Side-chain swaps in a nanobody designed against prefoldin subunit 4

The target was prefoldin subunit 4 from Blastocystis.

Target sequence: MSQINLDSLIMTVEEKDLFTRYNYLNEELKDINNSIEQIKKHSQLLSDALEESMLAEDEEGNLMLSCGSIFVQMGFDSVEERLSKMSEDAQKEQDKLEEERNEKQTELEEIKKKLYARFGDLVVLG

Starting nanobody, numbered sequentially along the chain: EVQLVESGGGLVQPGGSLRLSCTASGMIFDILIMGWYRQAPGNQRELAATIRSDGRPRYADSVKGRFTISRDKNTVYLQMNSLKPEDTAVYYCHLVQKDRRGSLGKYWGQGTQVTVSS

The two are predicted to dock like this:
């Protein structure tokens, strides 16, 4: 968040609203970026689990039966299918968050242009 | 669509070497596993070697120490040394990826014949 020196400025209501909106968007973008990072970590864990599921299917299917894990082998495609669906859902959520971020970033850049046009080097924006 | 193009199969004498390669093309997004499976006549298809996204290889017990799998981007290689008649099979390239929508996609090549015979 950039610092703004307002000690010697008289601002219109519109200009004050722009600074307020700018600050609000920055906080929302911070939250969205955190959410995107968390969903990316989740997606990676799902990819790792899918890799493990594929290797277990190829090697240990018969061992799971012998250890009384008939449910695991019988649900082997269903475990993989569930992980794949969870991975799809995670990707959809990531796409939604990234689209929302892009919209807000675009508005932020428009506000930055207006503030720089009005105040020049009196403001430091990020 | 994903296409797998294999090469490197052939006829070799026992103790010889072959190098298989397989290049994936088309709609490649996030490769999870690439590798090689093989199928001898009358048998089920079995794993020979796979390599994970982080580079960790995995080998069937029957080929450990003789086969080496490696990957460079969308191309997987299988270096087969000290070949035995028991290695005679059709070798299939295999790819598992997470596609654009996050869904699991599994793909097979057409196979390349490896024959080890005196």
């Amino acid at each position: 968040m950039s610092q703004i020196n307002l000690d010697s400025l008289i601002m219109t209501v519109e200009e004050k609203d722009l600074f307020t909106r700018y600050n609000y968007l920055n906080e929302e973008l911070k939250d969205i970026n955190n959410s995107i990072e968390q969903i990316k970590k989740h997606s990676q864990l799902l990819s790792d689990a899918l890799e493990e599921s594929m290797l277990a299917e190829d090697e240990e299917g018969n061992l799971m039966l012998s250890c009384g894990s008939i449910f695991v082998q019988m649900g082997f495609d269903s475990v993989e299918e569930r992980l794949s669906k969870m991975s799809e859902d995670a990707q959809k959520e990531q796409d939604k968050l990234e689209e929302e971020r892009n919209e807000k970033q675009t508005e932020l850049e428009e506000i930055k242009k207006k503030l720089y046009a009005r105040f020049g080097d009196l403001v430091v924006l990020g | 669509e994903v296409q797998l193009v294999e090469s490197g199969g052939g006829l070799v004498q026992p103790g010889g070497s072959l190098r298989l390669s397989c290049t994936a093309s088309g709609m490649i997004f996030d490769i999870l596993i690439m590798g090689w499976y093989r199928q001898a006549p009358g048998n089920q298809r079995e794993l020979a070697a796979t390599i994970r996204s982080d580079g960790r290889p995995r080998y069937a017990d029957s080929v450990k120490g003789r086969f080496t799998i490696s990957r460079d981007k969308n191309t997987v290689y299988l270096q087969m040394n000290s070949l035995k008649p028991e290695d005679t099979a059709v070798y299939y390239c295999h790819l598992v990826q997470k596609d654009r929508r996050g869904s699991l996609g599994k793909y097979w090549g057409q196979g390349t014949q490896v024959t080890v015979s005196s």

Every structure and outcome here came from computation, and none was measured in an experiment.

Round 1 tried Arg52Met + Leu104Arg in the binder. Arg52, in CDR2, had formed salt bridges with target Glu51 and Glu52, while Leu104, in CDR3, had rested against target Leu50, Met54 and Glu80. The pair was predicted to diminish binding sharply, so the starting design remained the parent sequence. No reliable bound arrangement emerged. Either removing the salt bridges or pushing a charge into a greasy patch could have been responsible.

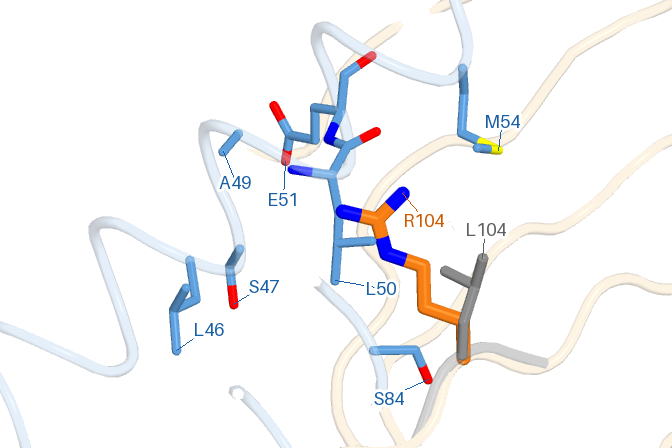
Leu104Arg is overlaid on the earlier pose near target Leu50 and Met54, with the old side chain gray, the new one orange and target residues blue. Each close-up shows one of several predicted models, with close polar atoms joined by dashes; some don't hold up in repeat predictions, and the text doesn't count them.

Round 2 made the single swap Leu104Phe, replacing the leucine beside target Leu50, Met54 and Glu80. This was predicted to boost binding, and the variant became the parent sequence. The ring lay against target Leu46, Ser47, Leu50, Leu83, Ser84 and Ser87, and its backbone kept a hydrogen bond to Ser84. Filling the space between these helical stretches probably outweighed the loss of a hydrogen bond from binder Lys98 to target Ser47.

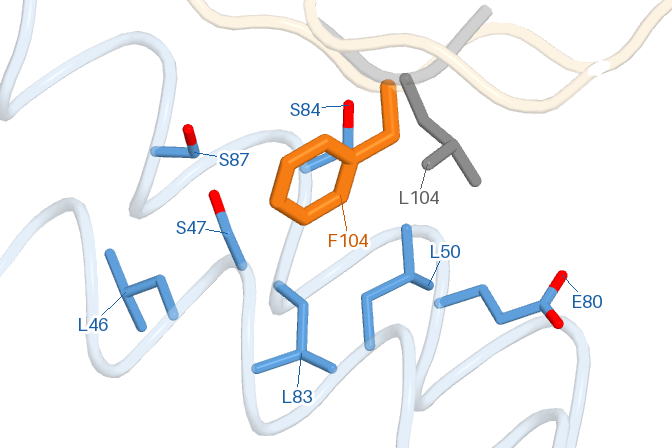
Leu104Phe is shown with target Leu46, Leu50, Leu83 and Ser84.

In round 3, Phe104Thr replaced the ring that spanned those helices. Predicted binding diminished, and Phe104 stayed. Threonine hydrogen-bonded to target Ser84 but gave up the packing, suggesting that a polar contact could not make up for the lost nonpolar surface.

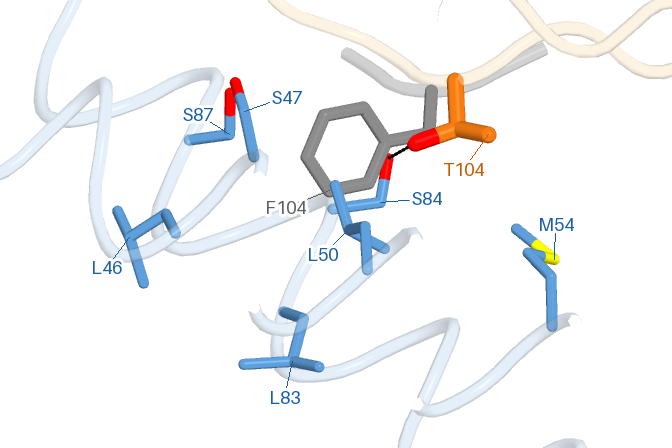
Phe104Thr is shown with target Leu50, Leu83 and Ser84.

Round 4 tested Gly102Glu in CDR3, where the glycine backbone had hydrogen-bonded to target Ser87. The swap was predicted to diminish binding greatly and was dropped. The binder could not be placed with confidence. A side chain may have crowded this spot or strained the loop, and an acidic one may also have been repelled by target Glu88.

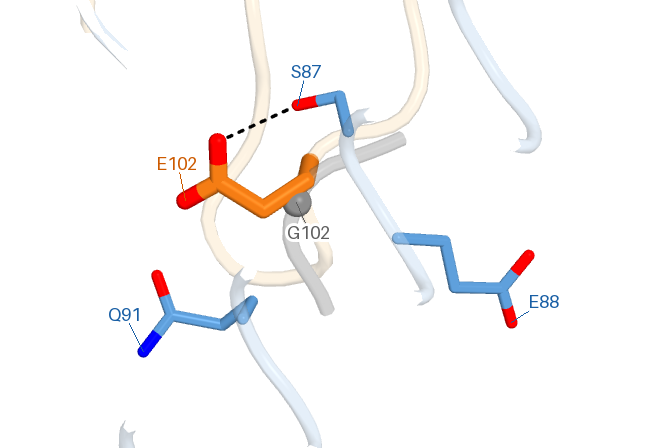
Gly102Glu appears beside target Ser87, Glu88 and Gln91.

Round 5 brought Arg101Lys to a CDR3 residue that had formed a salt bridge with target Glu88. Predicted binding was essentially unchanged, and the parent sequence kept arginine. Lysine only grazed target Glu88 and Gln91, and the links from binder Tyr37 and Arg58 to target Asp58 and Glu59 also lapsed. These polar contacts seemed to contribute little.

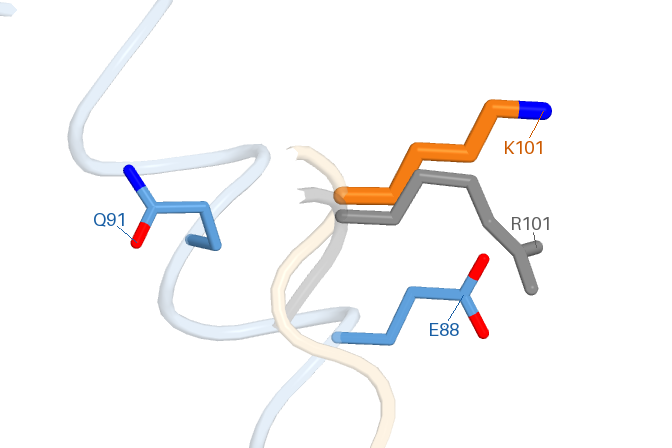
Arg101Lys is drawn with target Glu88 and Gln91.

Round 6 combined Leu32Lys + Phe104Tyr. Leu32, in CDR1, had touched target Ser47 and Glu51, and Phe104 had sat among the target's leucines. Together the swaps were predicted to diminish binding severely, and neither was kept. There was no dependable model of the complex. Both put polar groups where nonpolar side chains had packed, and burying either could have been costly.

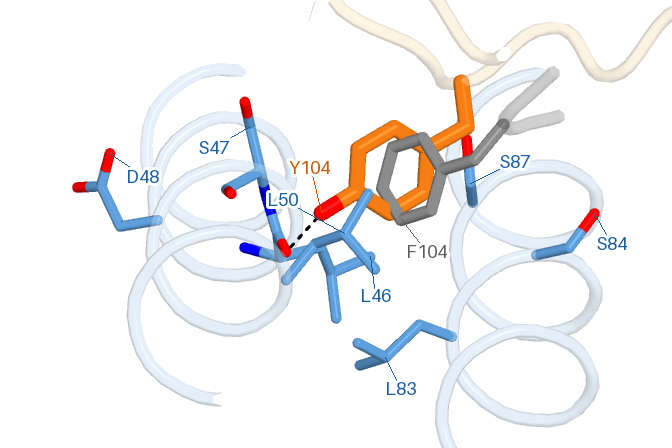
Phe104Tyr is shown among target Leu46, Leu50 and Leu83.

Round 7 paired Ile33Asp + Gly102Asn. Ile33, in CDR1, had leaned on target Glu51, and Gly102 had bonded to target Ser87. Predicted binding diminished steeply, leaving the parent sequence as it was. The binder's position was too uncertain to read contacts from. Aspartate may have repelled target Glu51, or asparagine may have fitted poorly in place of glycine.

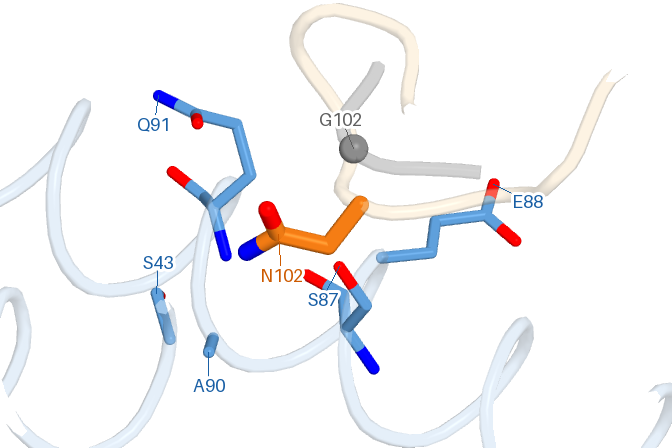
Gly102Asn is overlaid on the earlier pose near target Ser87, Glu88 and Gln91.

Round 8 introduced Arg58Tyr + Gly102Gln. Arg58, in CDR2, had contacted target Leu55 and formed a salt bridge with target Glu59, while Gly102 had met target Ser87. The combination was predicted to diminish binding heavily and was set aside. It yielded no trustworthy complex. Losing glycine could have been enough, given round 4, so the effect of tyrosine remained unknown.

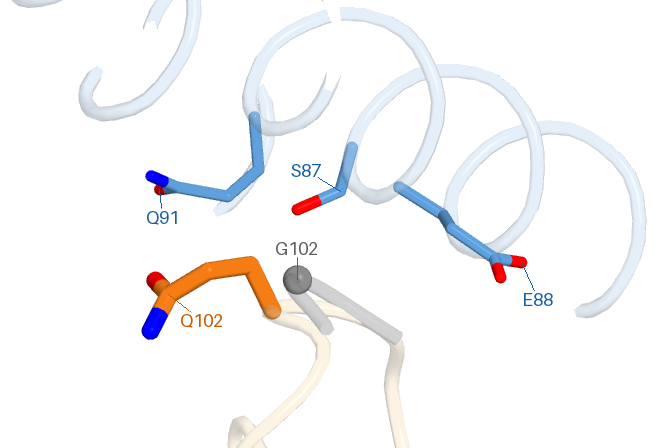
Gly102Gln is shown with target Ser87, Glu88 and Gln91.

In round 9, Phe104Gly removed the side chain that had nestled against target Leu46, Leu50 and Leu83. This greatly diminished predicted binding, and phenylalanine was retained. No convincing bound structure remained. The penalty exceeded that of threonine, consistent with a need for bulk here, although added loop flexibility may have contributed.

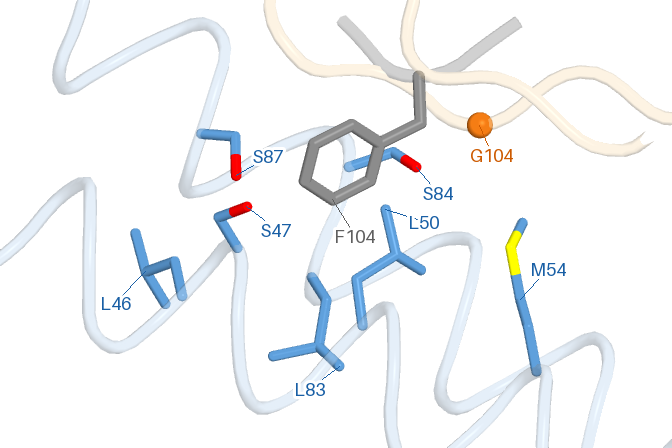
Phe104Gly is drawn with target Leu46, Leu50 and Leu83.

Round 10 tried Gly102Ser, adding a small side chain at the backbone contact with target Ser87. It was predicted to diminish binding and was not carried forward. Serine kept that bond and added one to target Gln91, but binder Leu32, Tyr37 and Arg58 lost contacts. Even a small side chain may have disturbed how the binder sat.

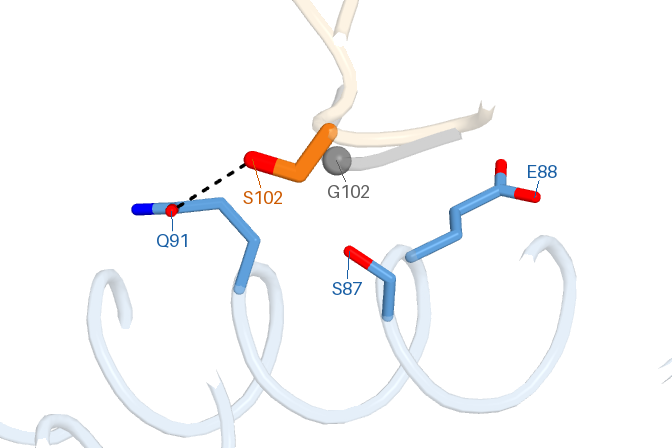
Gly102Ser appears with target Ser87, Glu88 and Gln91.

Round 11 put an aromatic ring at the same contact with target Ser87, through Gly102Tyr. Predicted binding was strongly diminished, so glycine stayed. The variant had no reliable placement. Since acidic, small polar and aromatic replacements had each done harm alone, the likeliest explanation was tight space or a backbone shape that favored glycine.

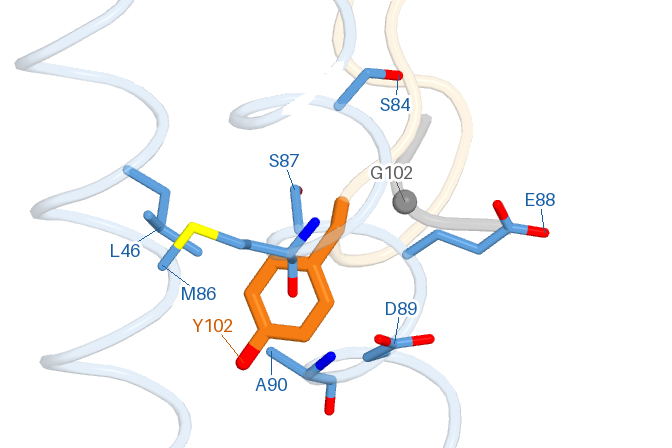
Gly102Tyr is overlaid on the earlier pose near target Ser84, Ser87 and Glu88.

Round 12 tested Arg52Ala + Val96Trp. Arg52 had formed salt bridges with target Glu51 and Glu52, and Val96, in CDR3, had touched target Met54. The pair was predicted to boost binding, and both swaps entered the parent sequence. Trp96 reached across target Leu50, Met54 and Glu80, while binder Ala52 and Ile33 met target Leu55. Binder Ser53 gained a backbone hydrogen bond to target Glu51, and binder Arg56 took up a salt bridge with target Glu52, although binder Tyr37, Arg58 and Lys106 lost links to acidic target residues. Tryptophan may have buried more nonpolar surface, and alanine may have let CDR2 settle closer, but neither swap was tested alone.

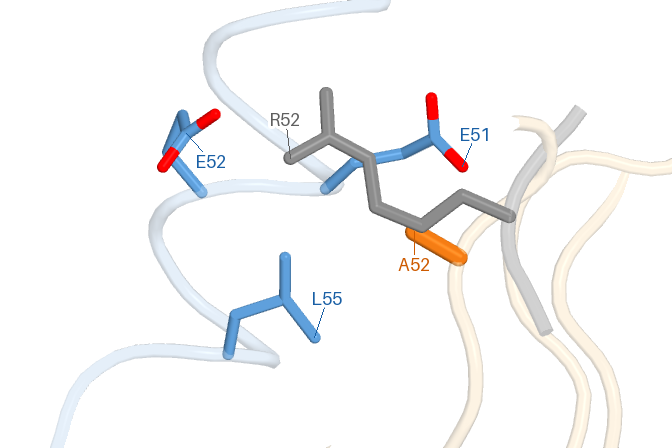
Arg52Ala is shown with target Glu51, Glu52 and Leu55.

Round 13 changed CDR2 with Ser53Asn + Arg58Gln. Ser53 had hydrogen-bonded to target Glu51, and Arg58 had lain along target Leu55 to Glu57, bonding to the backbone of target Met54 and Ala56. The swaps diminished predicted binding and were discarded. Asn53 found no lasting partner, Gln58 kept only its contact with target Leu55, and binder Leu32, Ile33 and Ala52 lost packing. The missing hydrogen bonds at either position could have loosened this region.

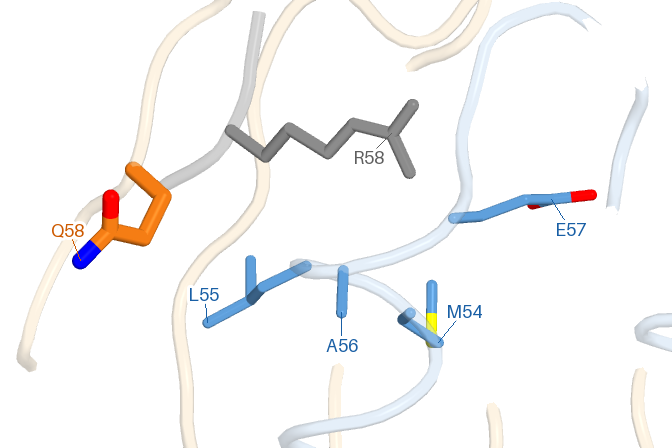
Arg58Gln is drawn with target Met54, Leu55, Ala56 and Glu57.

Round 14 made the swap Arg56Lys in CDR2, where arginine had paired with target Glu52 and rested on target Leu55. It was predicted to diminish binding, and Arg56 stayed. Lysine held no stable contact, and binder Leu32, Ile33 and Ala52 again lost packing. Positive charge alone was apparently insufficient, perhaps because arginine's longer reach and flat guanidinium group allowed it to pair and pack at once.

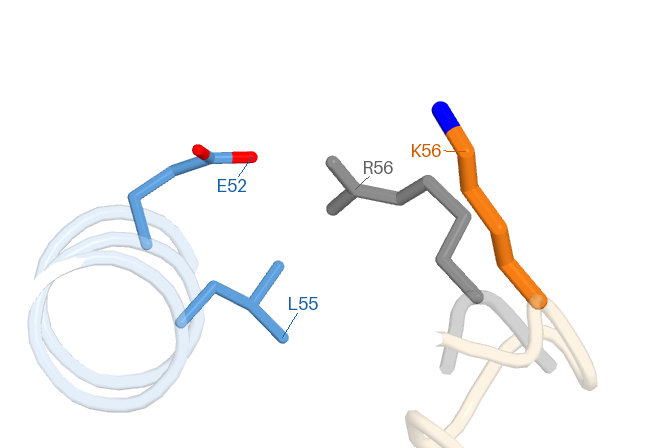
Arg56Lys appears beside target Glu52 and Leu55.

In round 15, Arg56Glu reversed the charge facing target Glu52 and Leu55. Predicted binding diminished, and the parent sequence was unchanged. Glutamate made no persistent contact, and the same neighboring packing disappeared, though binder Trp96 picked up target Phe76. Repulsion was possible, but the similar result with lysine pointed more toward the loss of arginine's own contacts.

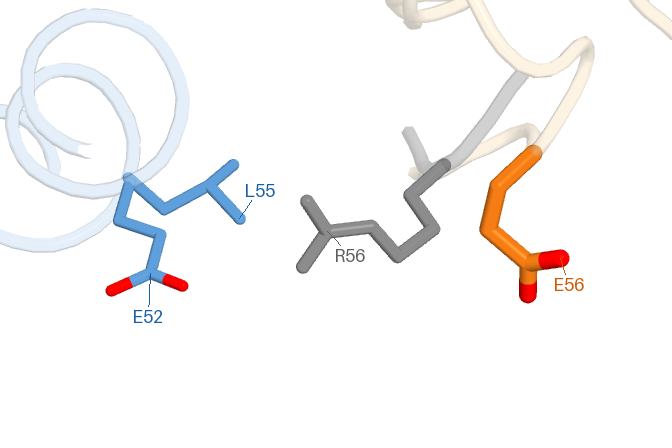
Arg56Glu is shown with target Glu52 and Leu55.

Round 16 combined Arg56Lys + Phe104Trp, altering the arginine at target Glu52 and Leu55 and the ring among target Leu46, Leu50 and Leu83. The pair was predicted to diminish binding and was not adopted. Trp104 preserved the ring's contacts and added a hydrogen bond to target Ser87, whereas Lys56 merely brushed target Glu51. The binder shifted, with its Ile33 moving from target Leu55 to Leu50. Arg56Lys had already been unfavorable alone, so the effect of tryptophan stayed unresolved.

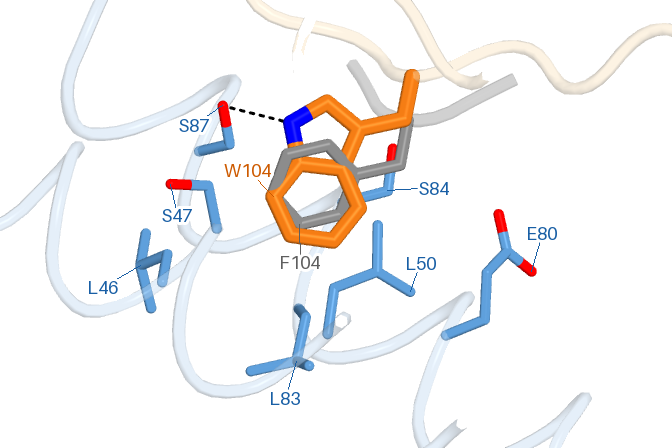
Phe104Trp is drawn with target Leu46, Leu50, Leu83 and Ser87.

The best design overall came from round 12 and carried Arg52Ala + Val96Trp + Leu104Phe. These swaps were predicted to boost binding greatly over the start, with moderate confidence in the modelled interface.

Final sequence: EVQLVESGGGLVQPGGSLRLSCTASGMIFDILIMGWYRQAPGNQRELAATIASDGRPRYADSVKGRFTISRDKNTVYLQMNSLKPEDTAVYYCHLWQKDRRGSFGKYWGQGTQVTVSS

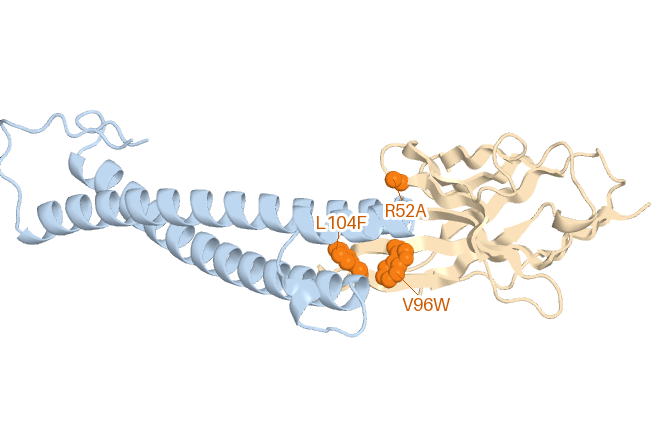
The whole final complex shows the target in pale blue and the binder in pale orange, with the side chains changed by Arg52Ala + Val96Trp + Leu104Phe as orange spheres.

Against this target, the predictions favored a CDR3 with a large nonpolar side chain at binder position 104, among target Leu46, Leu50 and Leu83. Phenylalanine did better than leucine, threonine or glycine, while tyrosine and tryptophan were never tested alone. They also favored glycine at binder position 102, beside target Ser87, and the pairing of a bulky Trp96 over target Leu50 and Met54 with a small Ala52 against target Leu55.

In CDR2, the predictions preferred arginine at 56, facing target Glu52, and keeping Ser53 and Arg58 together, probably for their hydrogen bonds. They argued against any side chain at 102, shrinking 104, and lysine or glutamate at 56. Charges at binder positions 32, 33 and 104 also looked risky, although that evidence came only from paired swaps.